# Changing a minibinder against a heavy-metal-associated domain

The target is a heavy-metal-associated domain-containing protein from Bacillaceae.

Target sequence: MNQMVTFDVKGMHCPDCPTKIEKVILRTDGVNQIKINLENENGYVMYNKNSLDIKDIIEKISKMGFKVQNIQSNYEVKI

Starting binder: SMLARRYERIARRFEKAQRQFKKASGKRARALRTALFDLLFLLFMTIRKMAKDPNLRAQARRFHQQAQRYADWIVRNVN

Backbone model:
Amino acid sequence: MNQMVTFDVKGMHCPDCPTKIEKVILRTDGVNQIKINLENENGYVMYNKNSLDIKDIIEKISKMGFKVQNIQSNYEVKI
Amino acid sequence: SMLARRYERIARRFEKAQRQFKKASGKRARALRTALFDLLFLLFMTIRKMAKDPNLRAQARRFHQQAQRYADWIVRNVN
């Protein structure tokens, strides 16, 4: 089952940072798409939650030196 | 409001891409898949901005329900 998770990304200090994150995460089995916005300091990942835990994706981004915050799934947005 | 009109423009683009995806195959289907994910992200980001304004919360709630139905459709129909 595919799920969209959105998040903020802090620590991107170069124009290539979004591309670097996207390449690393897109290689991960179970990731369907990732987009990182440099200017807005946010992004999303669409992934298969049966194959992959969101914690693993977040850990990979963190190990690259970026801080991930405000992680939200499309099923848990409270208004 | 400006945010509500933005949501509605993005939702119309989503529904157009949805109709096109049902008829598409190969490279076109993959491009439409990417567009559907990007548009869904923009819908949720717009809803979150609306939810910050007390005057828009009821409308944001209704839009969230609609965006959730779009997400559910993606899960059933888009790999």
């Amino acid at each position: 089952m595919n799920q969209m998770v959105t998040f903020d990304v802090k620590g991107m200090h170069c124009p290539d940072c979004p591309t670097k994150i996207e390449k690393v995460i897109l290689r991960t089995d179970g990731v369907n798409q990732i987009k990182i916005n440099l200017e807005n300091e946010n992004g999303y990942v669409m992934y298969n939650k049966n194959s992959l835990d969101i914690k693993d994706i977040i850990e990979k981004i963190s190990k690259m030196g970026f801080k991930v915050q405000n992680i939200q799934s499309n099923y848990e947005v409270k208004i | 409001s400006m945010l509500a009109r933005r949501y509605e423009r993005i939702a119309r683009r989503f529904e157009k891409a949805q109709r096109q995806f049902k008829k598409a195959s190969g490279k076109r289907a993959r491009a439409l898949r990417t567009a559907l994910f990007d548009l869904l992200f923009l819908l949720f980001m717009t809803i979150r901005k609306m939810a910050k304004d007390p005057n828009l919360r009821a409308q944001a709630r209704r839009f969230h329900q609609q965006a959730q139905r779009y997400a559910d459709w993606i899960v059933r129909n888009v790999n």

All structures and outcomes here come from a model's prediction of each variant's interface, not from measurement.

## Candidate 1: L40I

L40I, in the binder's second helix, is expected to hurt. Both side chains rest against target M4, so the contacts don't explain the loss. Isoleucine's β-branch may suit the helix less well. The starting binder remains the parent sequence.

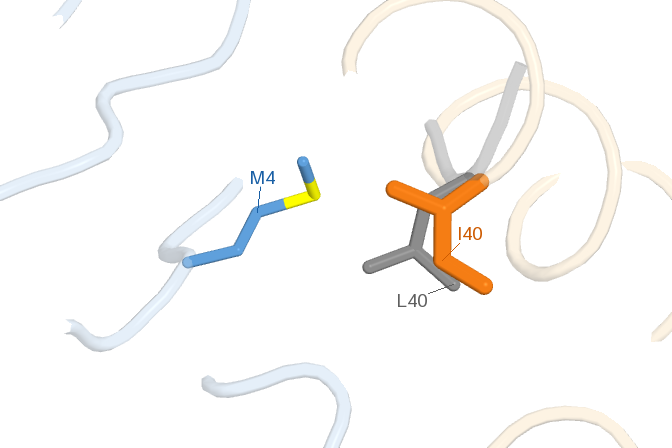
L40I beside target M4, with the old side chain gray, the new one orange and the target blue. Dashes in these pictures mark polar contacts in a single prediction; a bond that most other predictions lack is treated as absent in the text.

## Candidate 2: F41I

The calculation strongly disfavors F41I, and it is dropped. In helix 2, F41 lies across target M4, T6, G43 and Y44. With isoleucine, the model cannot place the binder reliably. A smaller, branched side chain probably cannot cover this strand surface as the flat ring does.

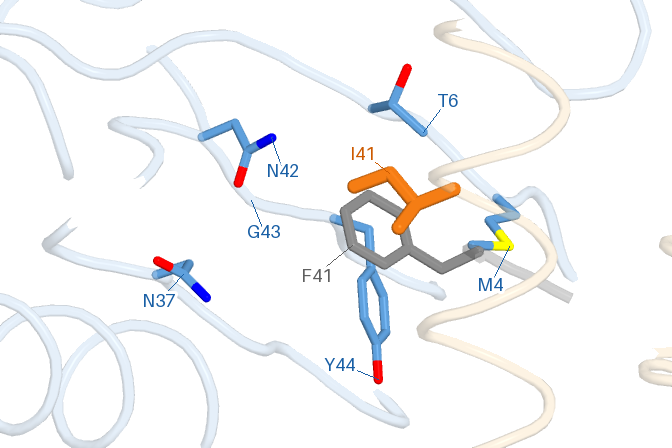
F41I with target M4, T6, N37, N42, G43 and Y44.

## Candidate 3: A60N

A60N, in helix 3, is disfavored, so the parent sequence stays. Alanine sits against target I79, while asparagine makes no lasting contact. Binder A51 also loses I79, and two other contacts go, although binder R33 and D38 gain some. A larger, polar group likely fits poorly beside the hydrophobic I79.

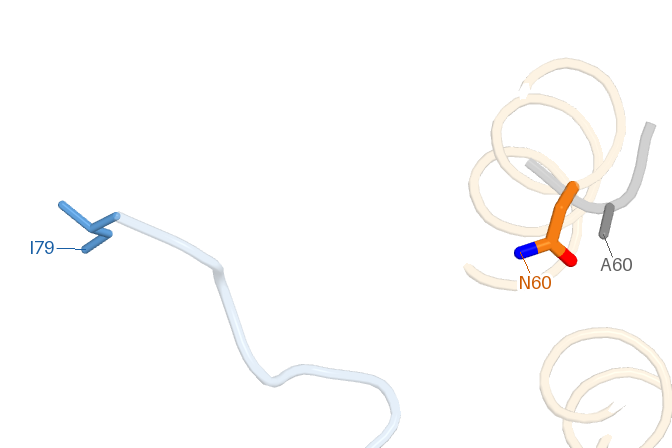
A60N next to target I79.

## Candidate 4: R6K

R6K is expected to make no real difference. This helix 1 position doesn't engage the target with either residue, and the positive charge is preserved. The change is not kept.

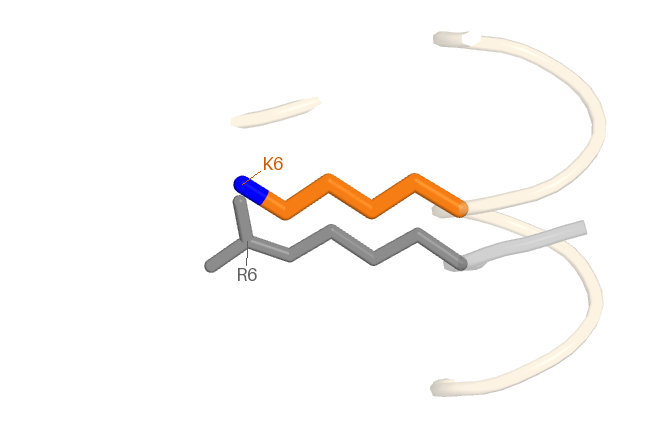
R6K, with no target residue near enough to draw.

## Candidate 5: N79L

N79L, at the binder's C-terminus, is expected to help. Asparagine only grazes target N2 and N32, whereas leucine settles against both, plausibly burying more surface. Elsewhere, binder R33 gains a hydrogen bond to the backbone of target N32, and binder H64 and Q68 to that of target N74, while contacts from T34 to target Q33 and F41 to target G43 are lost. This becomes the parent sequence.

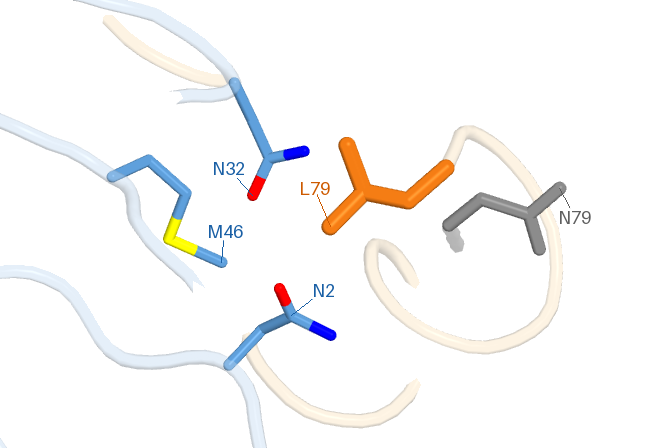
N79L with target N2, N32 and M46.

## Candidate 6: V75E

The calculation favors V75E, in helix 3. Valine hardly reaches target N2 and M46. The longer glutamate lies along N2 and hydrogen-bonds to its side chain and backbone, which probably explains the gain. Binder L79 also picks up target M46, though binder D72 loses a hydrogen bond to target Y75. The parent sequence now carries V75E/N79L.

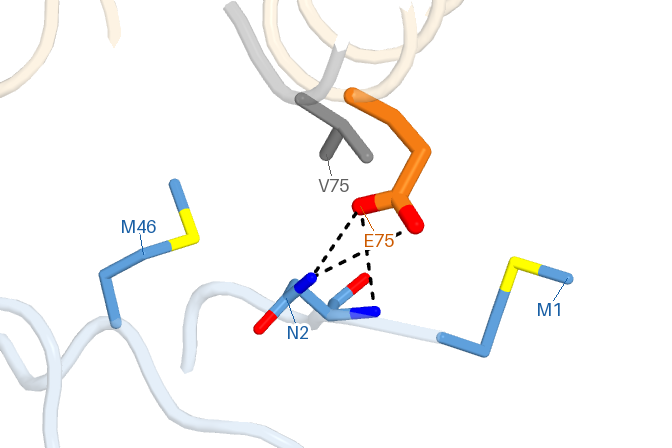
V75E with target M1, N2 and M46.

## Candidate 7: F37I

F37I comes out about even and is not adopted. Isoleucine meets the same target residues from helix 2: Q33, Y44 and M46. Unlike binder position 41, this site seems to accept hydrophobic bulk without a ring.

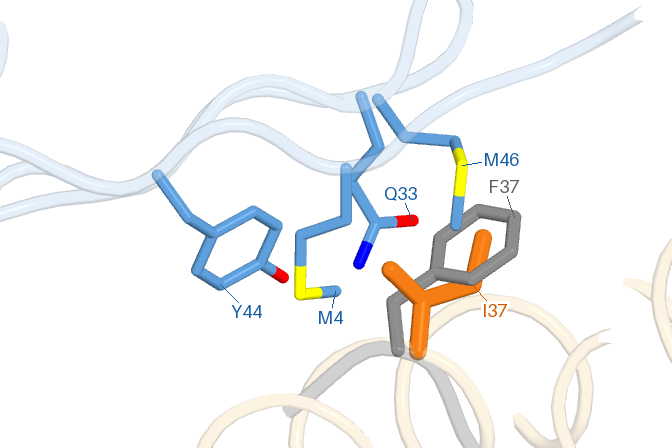
F37I among target M4, Q33, Y44 and M46.

## Candidate 8: A71H

With A71H, in helix 3, the prediction is essentially unchanged. Alanine only brushes target N74, while histidine hydrogen-bonds to the backbone of target N2, and binder F41 loses target G43. The new bond may only repay the cost of taking a polar group out of water. The parent sequence keeps alanine.

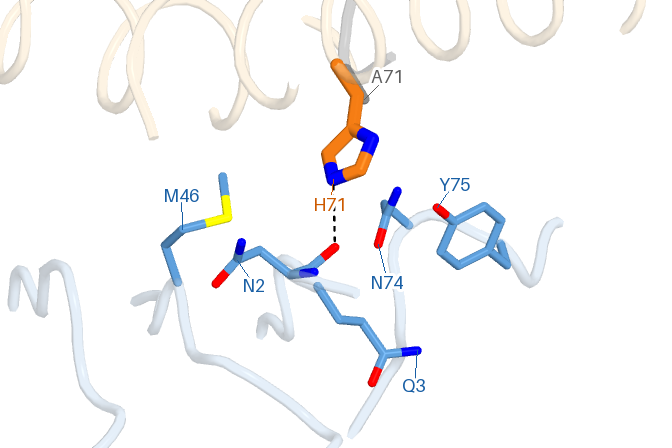
A71H with target N2, Q3, M46, N74 and Y75.

## Candidate 9: L40F/Q68L/E75W

L40F/Q68L/E75W is expected to hurt badly and is discarded. F40 still meets target M4. L68 stays against target Y75 but cannot make glutamine's hydrogen bonds to target N74. W75 rests on target M1, giving up the bonds to target N2. Losing both polar attachments is a plausible cause, but no single change can be blamed.

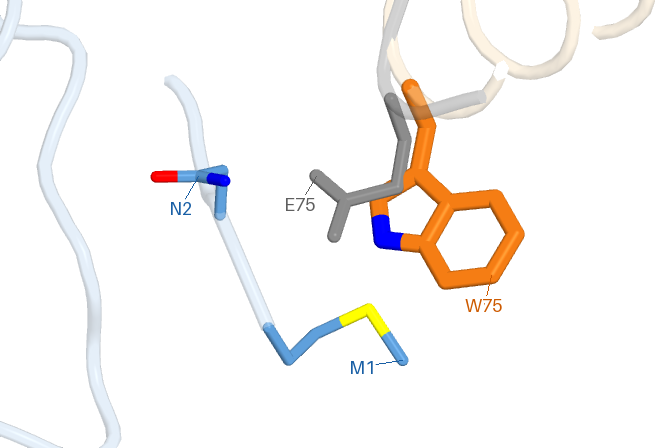
E75W beside target M1 and N2.

## Candidate 10: Q68N

Q68N is neither favored nor disfavored. The shorter amide in helix 3 loses the bond to the backbone of target N74, but still bonds to its side chain and touches target Y75, which apparently suffices. The parent sequence is unchanged.

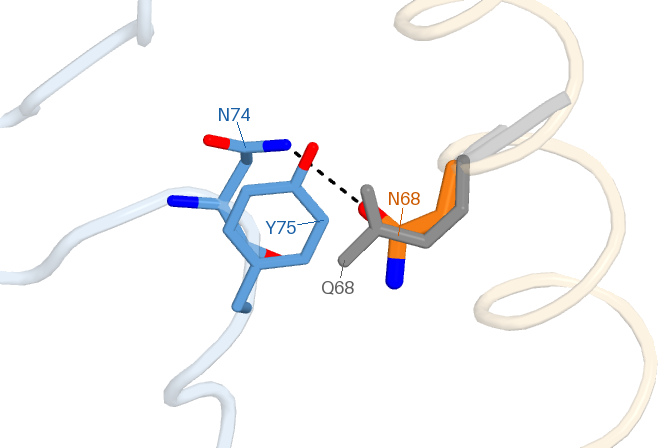
Q68N with target N74 and Y75.

## Candidate 11: L79R

L79R is disfavored by the calculation. Leucine nestles among target N2, N32 and M46, whereas arginine finds no stable partner, and binder Q68 loses a hydrogen bond to target N74. A flexible, charged side chain at the chain's end probably prefers solvent. Leucine stays.

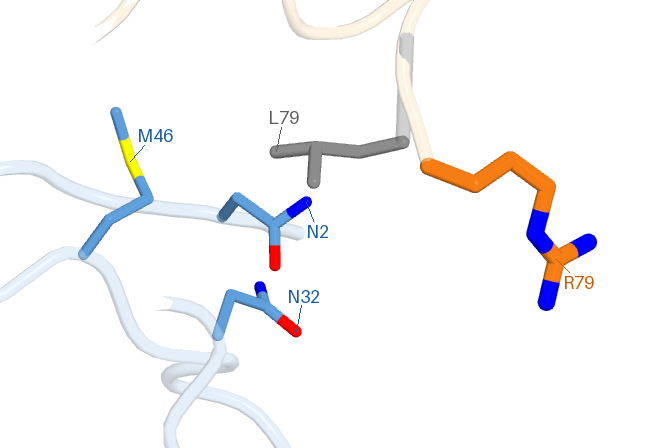
L79R near target N2, N32 and M46.

## Candidate 12: D38E

D38E, in helix 2, is expected to hurt. Aspartate forms a salt bridge with target K35 and a hydrogen bond with target Y44. Glutamate keeps the hydrogen bond but merely leans on K35, suggesting that the extra methylene carries the charge out of position. Aspartate is retained.

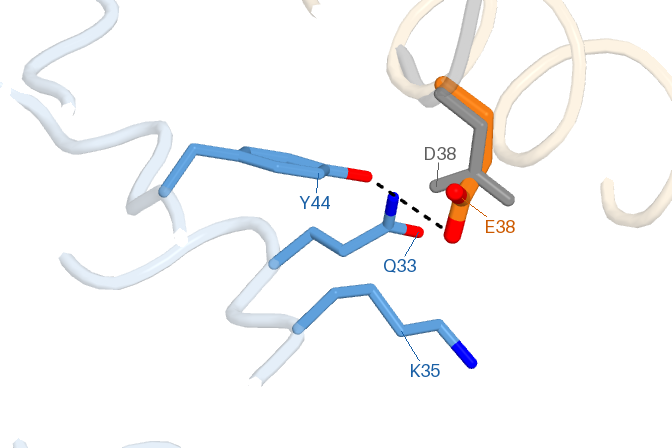
D38E with target Q33, K35 and Y44.

## Candidate 13: F21Y/Q65M/E75V

The calculation disfavors F21Y/Q65M/E75V, and the parent sequence stands. Binder positions 21 (helix 1) and 65 (helix 3) hold no target residue before or after. Valine at 75 gives up the hydrogen bonds to target N2. That reverses candidate 6, making it the likeliest cause, though the other changes may contribute.

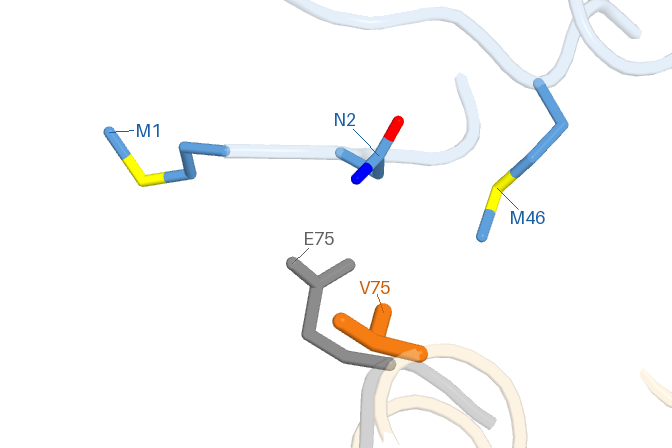
E75V with target M1, N2 and M46.

## Candidate 14: F44Y/Q68N/A71H

Together, F44Y/Q68N/A71H is expected to help. In helix 2, binder Y44 keeps phenylalanine's contact with target N74 and adds target M4. N68 trades glutamine's bonds to target N74 for one to the backbone of target Y75. H71 bonds to the backbone of target N2 and also lies against Y75.

Nearby, binder D72 engages target Y75 and binder R61 bonds to the backbone of target I79, while binder F41 and R48 lose some contacts. Q68N and A71H were each neutral alone, and F44Y is untested alone, so the gain could come from the tyrosine or from the combination. All three enter the parent sequence.

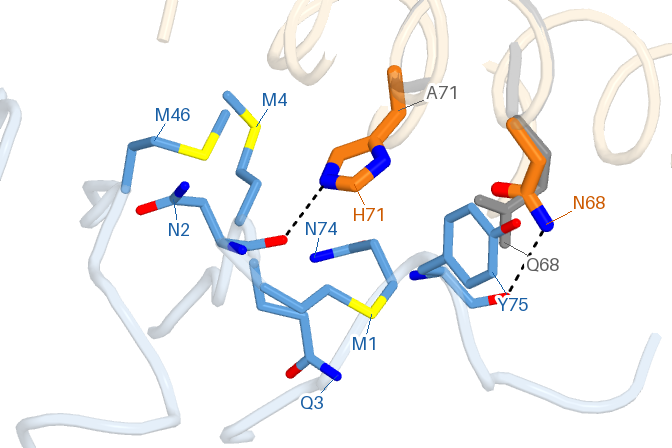
A71H and Q68N with target residues including N2, M4, N74 and Y75.

## Candidate 15: R57K

R57K, in helix 3, leaves the prediction about level and is not kept. Arginine lies against target I79 and lysine only skims it, so this particular contact appears to matter little.

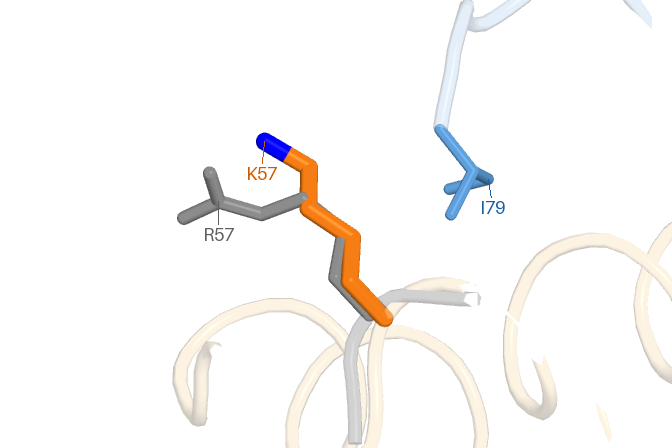
R57K beside target I79.

## Candidate 16: R48A

The calculation is indifferent to R48A. From helix 2, arginine hydrogen-bonds to target T6 and touches target Q72, and alanine does neither. Those contacts may only offset the cost of ordering a long side chain. The parent sequence keeps arginine.

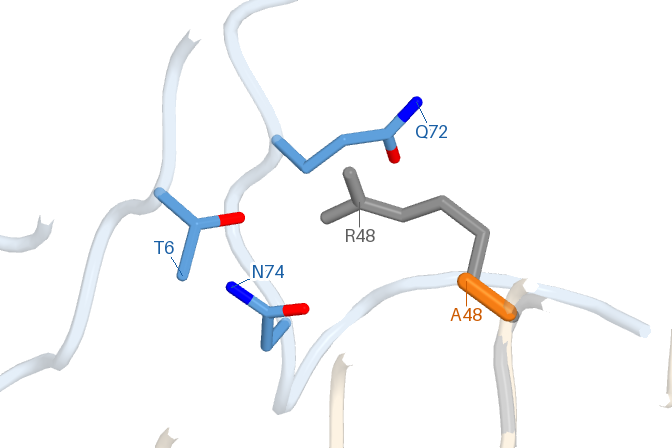
R48A with target T6, Q72 and N74.

## Candidate 17: F37I/Y44F/N68Q

F37I/Y44F/N68Q is expected to hurt and is set aside. I37 keeps target Q33, Y44 and M46. Binder F44 loses target M4, Q68 lacks the bond to the backbone of target Y75, and binder M45 and D72 each lose a contact. Since F37I was neutral in an earlier parent sequence, the two reversions are the likelier cause, but their effects cannot be separated.

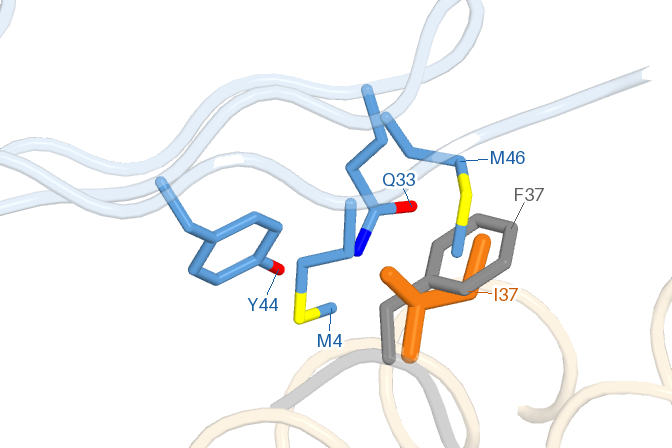
F37I with target M4, Q33, Y44 and M46.

## The resulting design

The best design is candidate 14, which carries F44Y/Q68N/A71H/V75E/N79L and is strongly favored over the start, with a confidently predicted interface.

Final binder: SMLARRYERIARRFEKAQRQFKKASGKRARALRTALFDLLFLLYMTIRKMAKDPNLRAQARRFHQQANRYHDWIERNVL

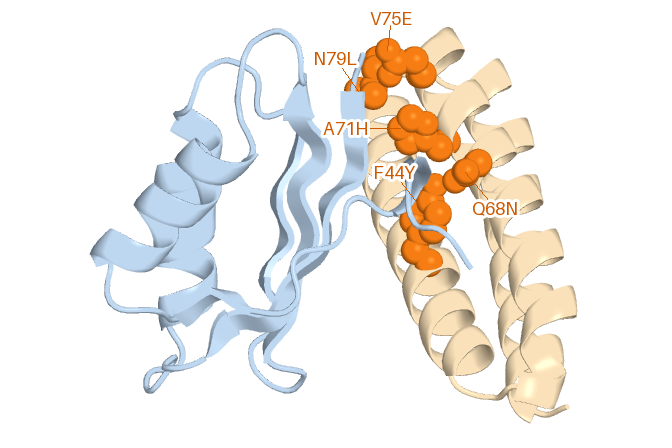
The final complex, with the target pale blue, the binder pale orange and side chains that differ from the start as orange spheres.

## What this target wants from a binder

Along helix 2, the predictions favor hydrophobic cover for the target's strands: phenylalanine at 41 over target M4, T6 and Y44, leucine at 40, and either phenylalanine or isoleucine at 37. Beside these, aspartate at 38 pairs with target K35.

Toward the binder's C-terminus, they favor glutamate at 75 to hydrogen-bond with target N2, leucine at 79 against target N2, N32 and M46, and a small alanine at 60 beside target I79. Binder Y44, N68 and H71 are favored as a set around target N2, M4, N74 and Y75. Binder positions 6, 48 and 57 tolerate the changes tried.

The predictions argue against isoleucine at 40 or 41, a longer acid at 38, asparagine at 60, arginine at 79, and combinations that replace the polar contact at 75 with a hydrophobic one.